# An antibody Fv against a DUF2190 family protein

Target, a DUF2190 family protein: MNVNFNGYDENVLTFEASTNLKAAGVPVKMTDDGKVTACTSGDVFCGICLSLGDGYATVQLKGYVTMPAKSKITVGYKKLAAGEGSAVASSTTGREYLVLNSTADSVGFIL

Starting Fv, with heavy (HC) and light (LC) chains each numbered sequentially: VH: QVQLVESGPGRVKPSQTLSLTCTVSGDSVSSSRNYWNWIRQPAGKELEWIGRINYDGDTDYNPSLKSRVTISVDRSKNEFSLTLNSVTAADTAVYFCGRLDNEKHTIYWGQGTLVTVSS VL: AIQMTQSPSTLSASVGDRVTITCRASQDVSPFLAWYQQKPGKAPKLLIYDADTLESGVPTRFSGSGSGTEFTLTISSLQPDDFASYYCQQLYDAYTFGRGTKVEIK

The two are predicted to dock like this:
Amino acid sequence: MNVNFNGYDENVLTFEASTNLKAAGVPVKMTDDGKVTACTSGDVFCGICLSLGDGYATVQLKGYVTMPAKSKITVGYKKLAAGEGSAVASSTTGREYLVLNSTADSVGFIL
Amino acid sequence: QVQLVESGPGRVKPSQTLSLTCTVSGDSVSSSRNYWNWIRQPAGKELEWIGRINYDGDTDYNPSLKSRVTISVDRSKNEFSLTLNSVTAADTAVYFCGRLDNEKHTIYWGQGTLVTVSS
Amino acid sequence: AIQMTQSPSTLSASVGDRVTITCRASQDVSPFLAWYQQKPGKAPKLLIYDADTLESGVPTRFSGSGSGTEFTLTISSLQPDDFASYYCQQLYDAYTFGRGTKVEIK
Repeated sequence: MNVNFNGYDENVLTFEASTNLKAAGVPVKMTDDGKVTACTSGDVFCGICLSLGDGYATVQLKGYVTMPAKSKITVGYKKLAAGEGSAVASSTTGREYLVLNSTADSVGFIL
Repeated sequence: QVQLVESGPGRVKPSQTLSLTCTVSGDSVSSSRNYWNWIRQPAGKELEWIGRINYDGDTDYNPSLKSRVTISVDRSKNEFSLTLNSVTAADTAVYFCGRLDNEKHTIYWGQGTLVTVSS
Repeated sequence: AIQMTQSPSTLSASVGDRVTITCRASQDVSPFLAWYQQKPGKAPKLLIYDADTLESGVPTRFSGSGSGTEFTLTISSLQPDDFASYYCQQLYDAYTFGRGTKVEIK
């Protein structure tokens, strides 16, 4: 049985999307007032893009999220940053998040 | 092969501003893989991380130095720079620039340059 | 800031000896721990990154281990070229260093 934390205390805002933001399900960062762009590897993200359309993105800023990862990250407070593609990675350049679970291919954490 | 070379004056008077430049070859300062660092080592003392700057201009500084430190990048010259204000004799050290590889999570060092703060 | 306690500060050893140097961090920094070798007048040279990964071109007599707050550099059979100072560095936050271990000829 899997533990599911989805829906815990989510906060979502709508931002203008830069043209570099091509799809939902990726970490994003602020690039201008009220505007987000896709992260590159090592970037601190402000949230995860949930939906994208008509030049706008809905971004989850708080709450539980599961993201692709390249390796297992041990539970506890860990430094996370954007990885390659849609992934999140353990990184010296990231911010500290509470990791609740991880596999070789995913990480679940509180934004 | 990435190479880092520090340059600047070898001596700075107290209360003046220390300015150093690191010239990067073999990679671009605009590369998203790398963070560009300054580290120093006073004679016979501990290594001290000063700060870093990424390709996008985001900086992070050692809290003990943050009020006096500025790190900047010059993309046209493929360089990054350190400015340390209001220096004292305690700022006498060998200064290194360094490349942090955000996939390996370690620093690759330049050759170092001695800066002496004296009257 | 994260404090790095490195021990011993000085170590006397003979060629062929097994040498062990430890670093303890004031909080969990795993896996972001690097080991460097520094000779007088030179920049530090990377030996180990991510706690236990040997840098390319570094002799296999060097190894790193540990996780969480406690980390070890081991030289399995000390060679004449290995008499130097050794430093650990955490790369979790503000990237602090250990105070160093000088490995000297006995």

Every structure and binding outcome here came from computation, not experiment.

## CDR-H3, CDR-L1 and target S90–T92

Variant 1 combined HC N102A and LC F32Y. In the starting design, the first parent, the asparagine hydrogen-bonded to the backbone of target S41, and the phenylalanine lay against target S90, S91 and T92. Computed binding went down. No reliable pose emerged, so contacts could not explain the drop.

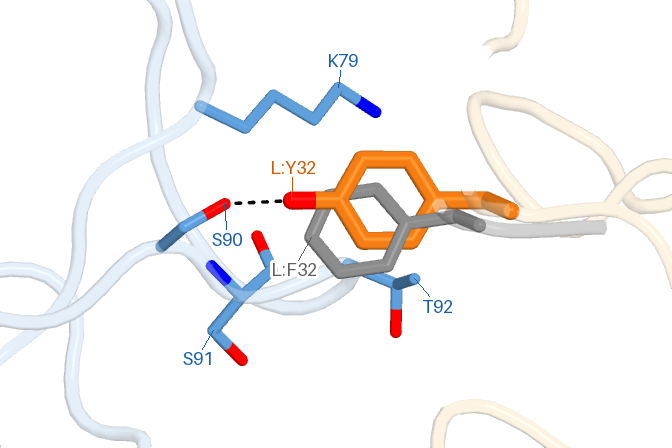
LC F32Y, with the old side chain gray, the new one orange, and target K79 and S90–T92 blue. Throughout, dashed lines are the polar contacts of just the one model drawn; a bond that most other predictions lack is treated as absent in the text.

Variant 2 paired LC F32Y with LC S30D, at a serine with no steady target contact. The pair was predicted to weaken binding. Its placement was uncertain, and neither mutation could be singled out.

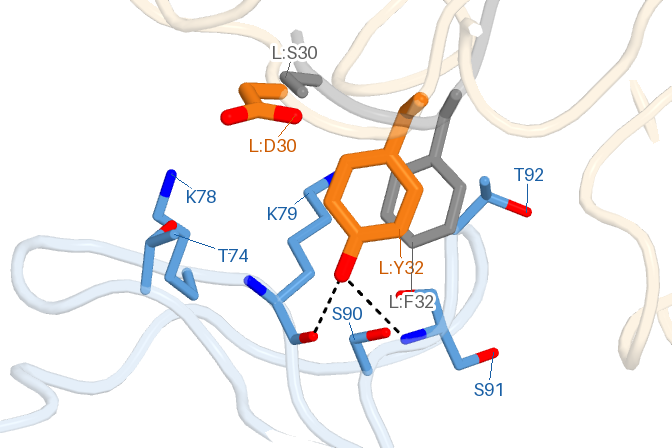
LC F32Y and LC S30D with target K78, K79 and S90–T92.

## CDR-H2 and CDR-L3

Variant 3 carried HC R52K and LC Y92S. The arginine grazed target T92 and T93, while the tyrosine rested on target K79, bonded to it through its own backbone, and hydrogen-bonded to target E96. Computed binding fell sharply. There was no dependable pose, but serine was probably too short to replace the tyrosine's side-chain contacts.

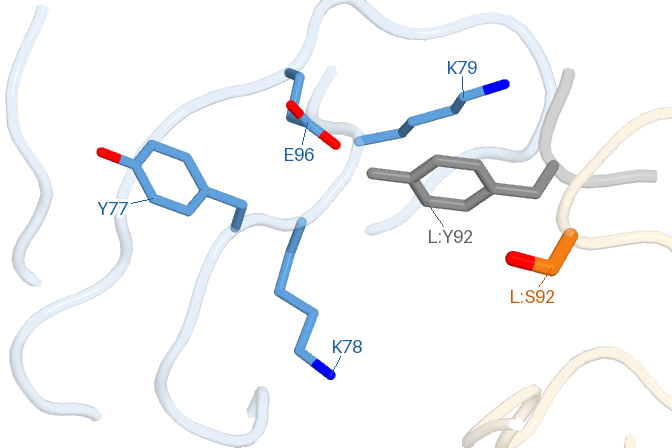
LC Y92S with target Y77, K78, K79 and E96.

Variant 4 introduced HC Y55D, LC Y92Q and LC Y95Q. HC Y55 hydrogen-bonded to target K29, T40 and D43, LC Y92 held target K79 and E96, and LC Y95 bonded to the backbone of target T92. The mutations were predicted to weaken binding greatly. The pose was unresolved, though losing three aromatic rings plausibly cost both packing and reach.

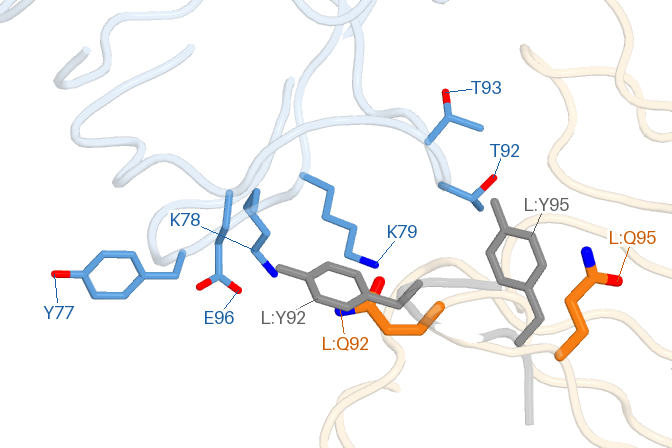
LC Y92Q and LC Y95Q with target K79, T92, T93 and E96.

Variant 5 joined LC F32Y to LC Y95T, changing two residues that met target T92. Computed binding dropped steeply. No trustworthy complex was obtained, but threonine may have been unable to span the gap that tyrosine had bridged.

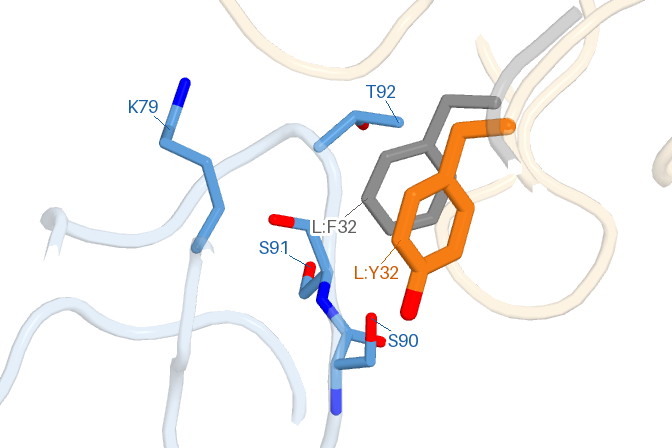
LC F32Y, laid onto the parent's pose, with target K79 and S90–T92.

Variant 6 combined HC Y55N, LC L91E and LC Y95N, replacing two hydrogen-bonding tyrosines and a leucine that sat against target T92. Predicted binding was much weaker. With the pose uncertain, shortened side chains and a partly buried charge were only possible causes.

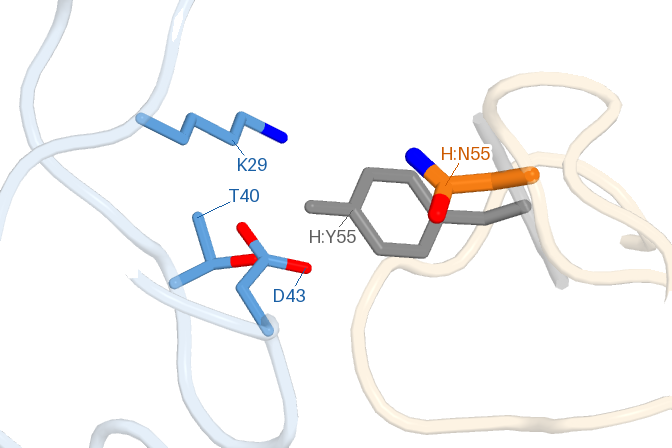
HC Y55N, laid onto the parent's pose, with target K29, T40 and D43.

## CDR-H1 beside target G42 and T93

Variant 7 carried HC Y35R and HC L100N. The tyrosine hydrogen-bonded to the backbone of target G42 and leaned on target T93, while the leucine brushed target T92 and T93. Computed binding went far down. The model gave no firm placement, although a long, charged arginine may have fitted this site poorly.

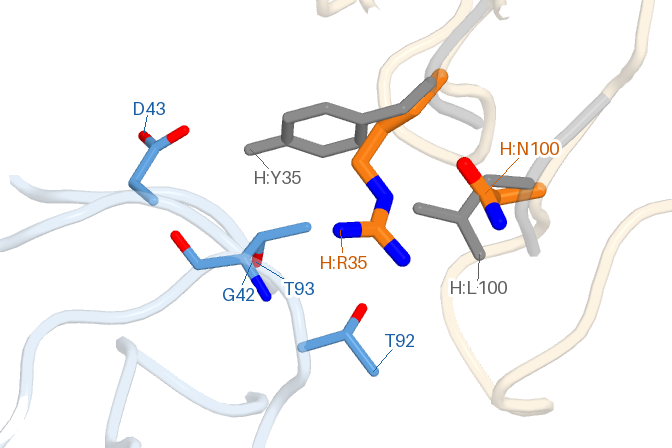
HC Y35R and HC L100N, laid onto the parent's pose, with target G42, D43, T92 and T93.

Variant 8 brought together HC Y35F, LC P31N and LC L91T. The tyrosine met target G42 and T93, the proline skimmed target S90, and the leucine touched target T92. The set was predicted to weaken binding severely. Without a reliable pose, the cause remained open.

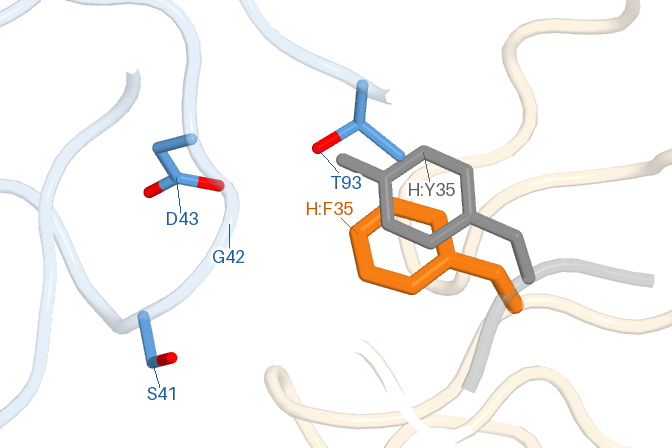
HC Y35F with target S41, G42, D43 and T93.

Variant 9 paired HC Y35H, at the same tyrosine, with HC D56E, at an aspartate salt-bridged to target K29. Computed binding went up, and this variant became the parent. Histidine kept the packing against target T93 without the bond to target G42. Glutamate preserved the salt bridge, though near the like charge of target D43, and HC S32 gained a hydrogen bond to target T40. The smaller ring or the longer acid may have let CDR-H1 settle against that target loop.

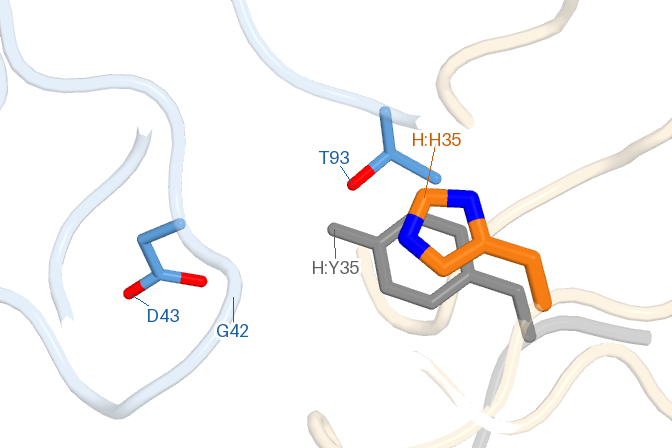
HC Y35H with target G42, D43 and T93.

Variant 10 combined the reversion HC H35Y with HC N102A. The histidine rested on target T93, and the asparagine bonded to the backbone of target S41. Predicted binding weakened. Tyrosine regained its bond to target G42, while alanine offered just a backbone bond to target S91. Nearby packing shifted from HC R52 and LC L91 to HC S32 and HC L100. Losing the polar side chain at HC 102 may have mattered, as in variant 1.

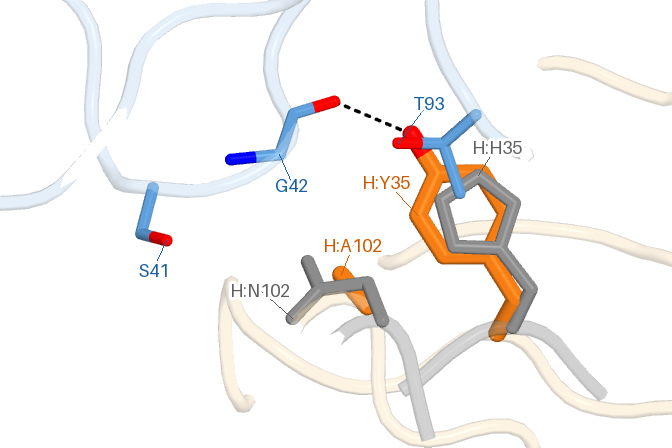
HC N102A and HC H35Y with target S41, G42 and T93.

Variant 11 carried HC H35Y, LC S30D and LC D93G. The histidine touched target T93, the serine had no lasting partner, and the aspartate only just reached target K79. Computed binding declined. Tyrosine packed against target T93, and the new LC residues merely grazed target K78 and K79. Hydrogen bonds from HC S32 to target T40 and from LC Y95 to target T92 disappeared, which may explain the decline.

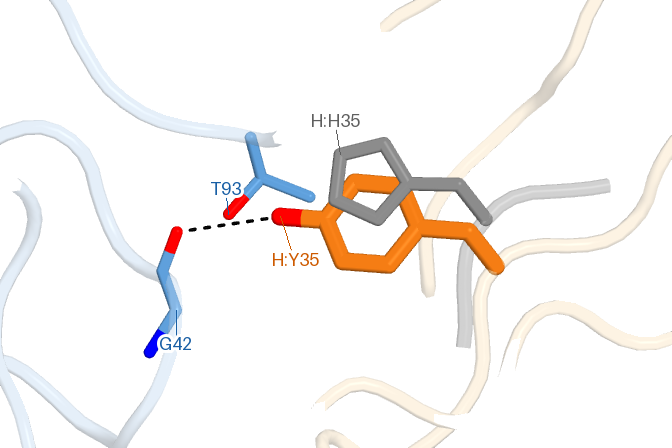
HC H35Y with target G42 and T93.

## CDR-H3 and the LC loops

Variant 12 introduced HC H105N, LC F32Y and LC T53N. The histidine lay on target T92, the phenylalanine covered target S90–T92, and the threonine had no regular contact. The mutations were predicted to strengthen binding, and all three passed into the new parent.

HC N105 hydrogen-bonded to the backbone of target S90 and T92, and LC Y32 to target S90 and the backbone of target K79, while LC N53 remained unengaged. HC S32 and HC R33 gained bonds to the backbone of target S41, and the arginine formed a salt bridge with target E84. These gains apparently outweighed losing the LC D28 salt bridge to target K78 and the LC Y95 bond to the target T92 backbone. Given variants 1, 2 and 5, any benefit from LC F32Y probably depended on its surroundings.

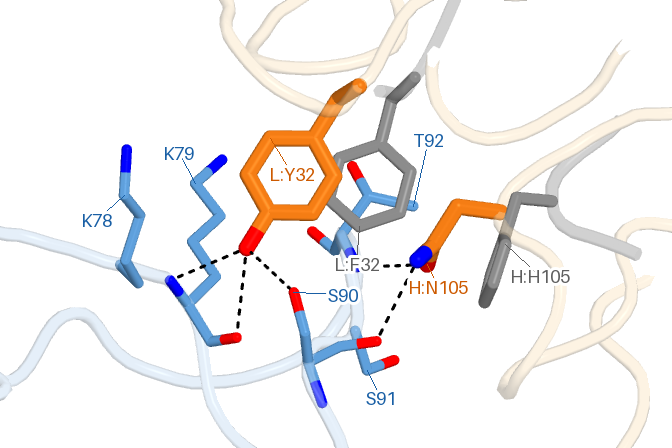
LC F32Y and HC H105N with target K78, K79 and S90–T92.

Variant 13 paired HC N102H with LC S30D. In this parent, the asparagine touched target G42 and hydrogen-bonded to target A82, S91 and T93, while the serine's backbone bonded to target K78. Computed binding rose, making this variant the parent. Histidine gave up target A82 and T93 but both packed against and hydrogen-bonded to target S41, G42 and S91, suggesting that its polar ring bridged the two loops better. Aspartate kept the backbone bond, and its charge may have suited the lysine. LC Y95 replaced LC L91 in packing against target T92.

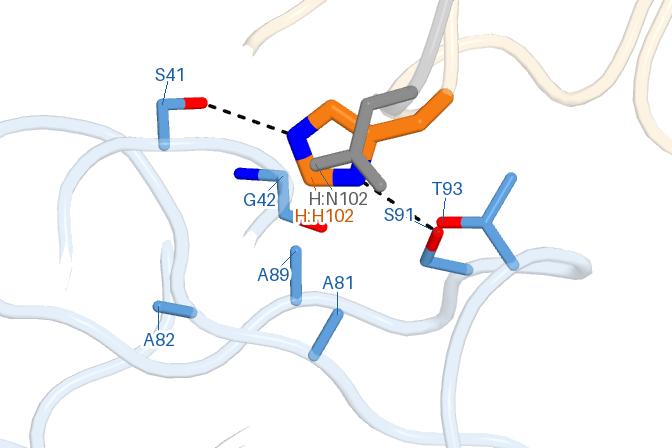
HC N102H with target S41, G42, A82, S91 and T93.

Variant 14 combined HC H102G, at that bridging histidine, with LC P31E, at a proline in faint contact with target K78 and S90. Computed binding fell a long way. Glycine retained only the backbone bond to target S91. Although glutamate bonded to target S90, LC D30 lost its bond to target K78 and LC Y95 its hold on target T92. Emptying the space between the target loops was a likely cause.

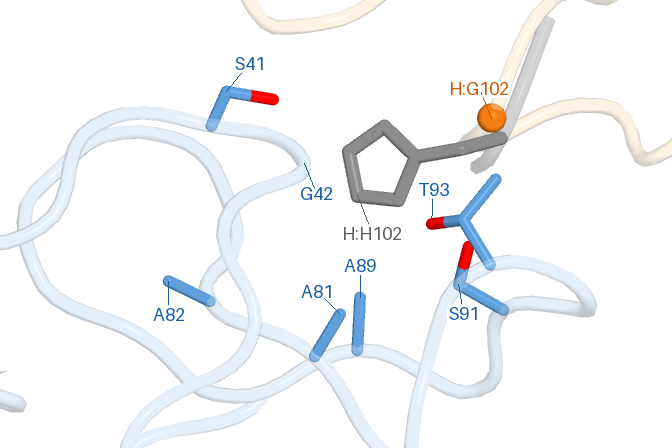
HC H102G with target S41, G42, A82, S91 and T93.

Variant 15 carried HC N105L and LC Y92R. The asparagine bonded to the backbone of target S90 and T92, and the tyrosine engaged target K79 and E96. The pair was predicted to weaken binding substantially. Leucine kept the packing but lost the hydrogen bonds. Arginine formed a salt bridge with target E96 and bonded to the backbone of target Y77, but no longer lay against target K79. These and other new contacts apparently could not make up for the missing amide and ring.

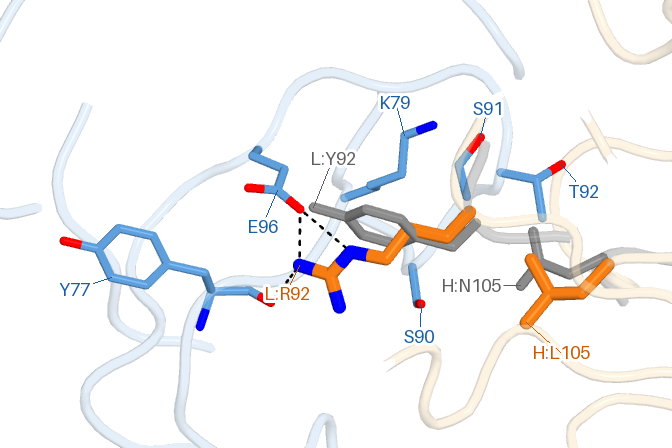
LC Y92R and HC N105L with target Y77, K79, S90–T92 and E96.

## The whole interface

Variant 13 was the best design, with far stronger predicted binding than the start. It carried HC Y35H, D56E, N102H and H105N, together with LC S30D, F32Y and T53N.

Final sequence: VH: QVQLVESGPGRVKPSQTLSLTCTVSGDSVSSSRNHWNWIRQPAGKELEWIGRINYEGDTDYNPSLKSRVTISVDRSKNEFSLTLNSVTAADTAVYFCGRLDHEKNTIYWGQGTLVTVSS VL: AIQMTQSPSTLSASVGDRVTITCRASQDVDPYLAWYQQKPGKAPKLLIYDADNLESGVPTRFSGSGSGTEFTLTISSLQPDDFASYYCQQLYDAYTFGRGTKVEIK

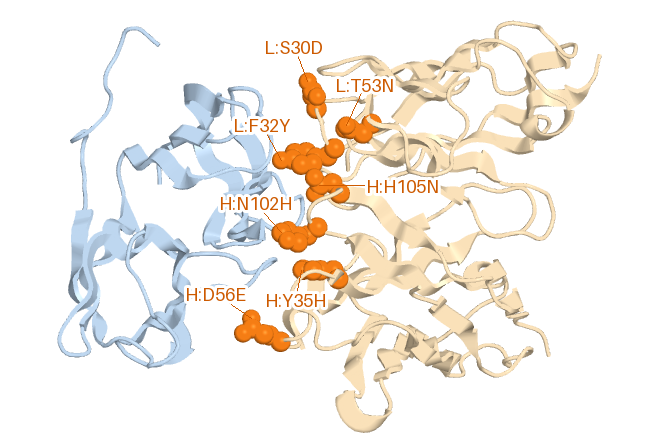
The final complex, with the target pale blue, the binder pale orange and the mutated side chains as orange spheres.

Because mutations always came in groups, preferences at single positions were inferences. The predictions favored side chains that could both pack and hydrogen-bond along target T40–D43 and S90–T93: histidine at HC 102, asparagine at HC 105 and, in that setting, tyrosine at LC 32. Around them, they favored histidine at HC 35 against target T93, an acid at HC 56 for target K29, and tyrosines at HC 55 by target D43, LC 92 on target K79 and LC 95 on target T92. They disfavored combinations that replaced those three tyrosines, shrank HC 102 to alanine or glycine, made LC L91 or HC L100 polar, or put leucine at HC 105, where the target's backbone offered hydrogen bonds.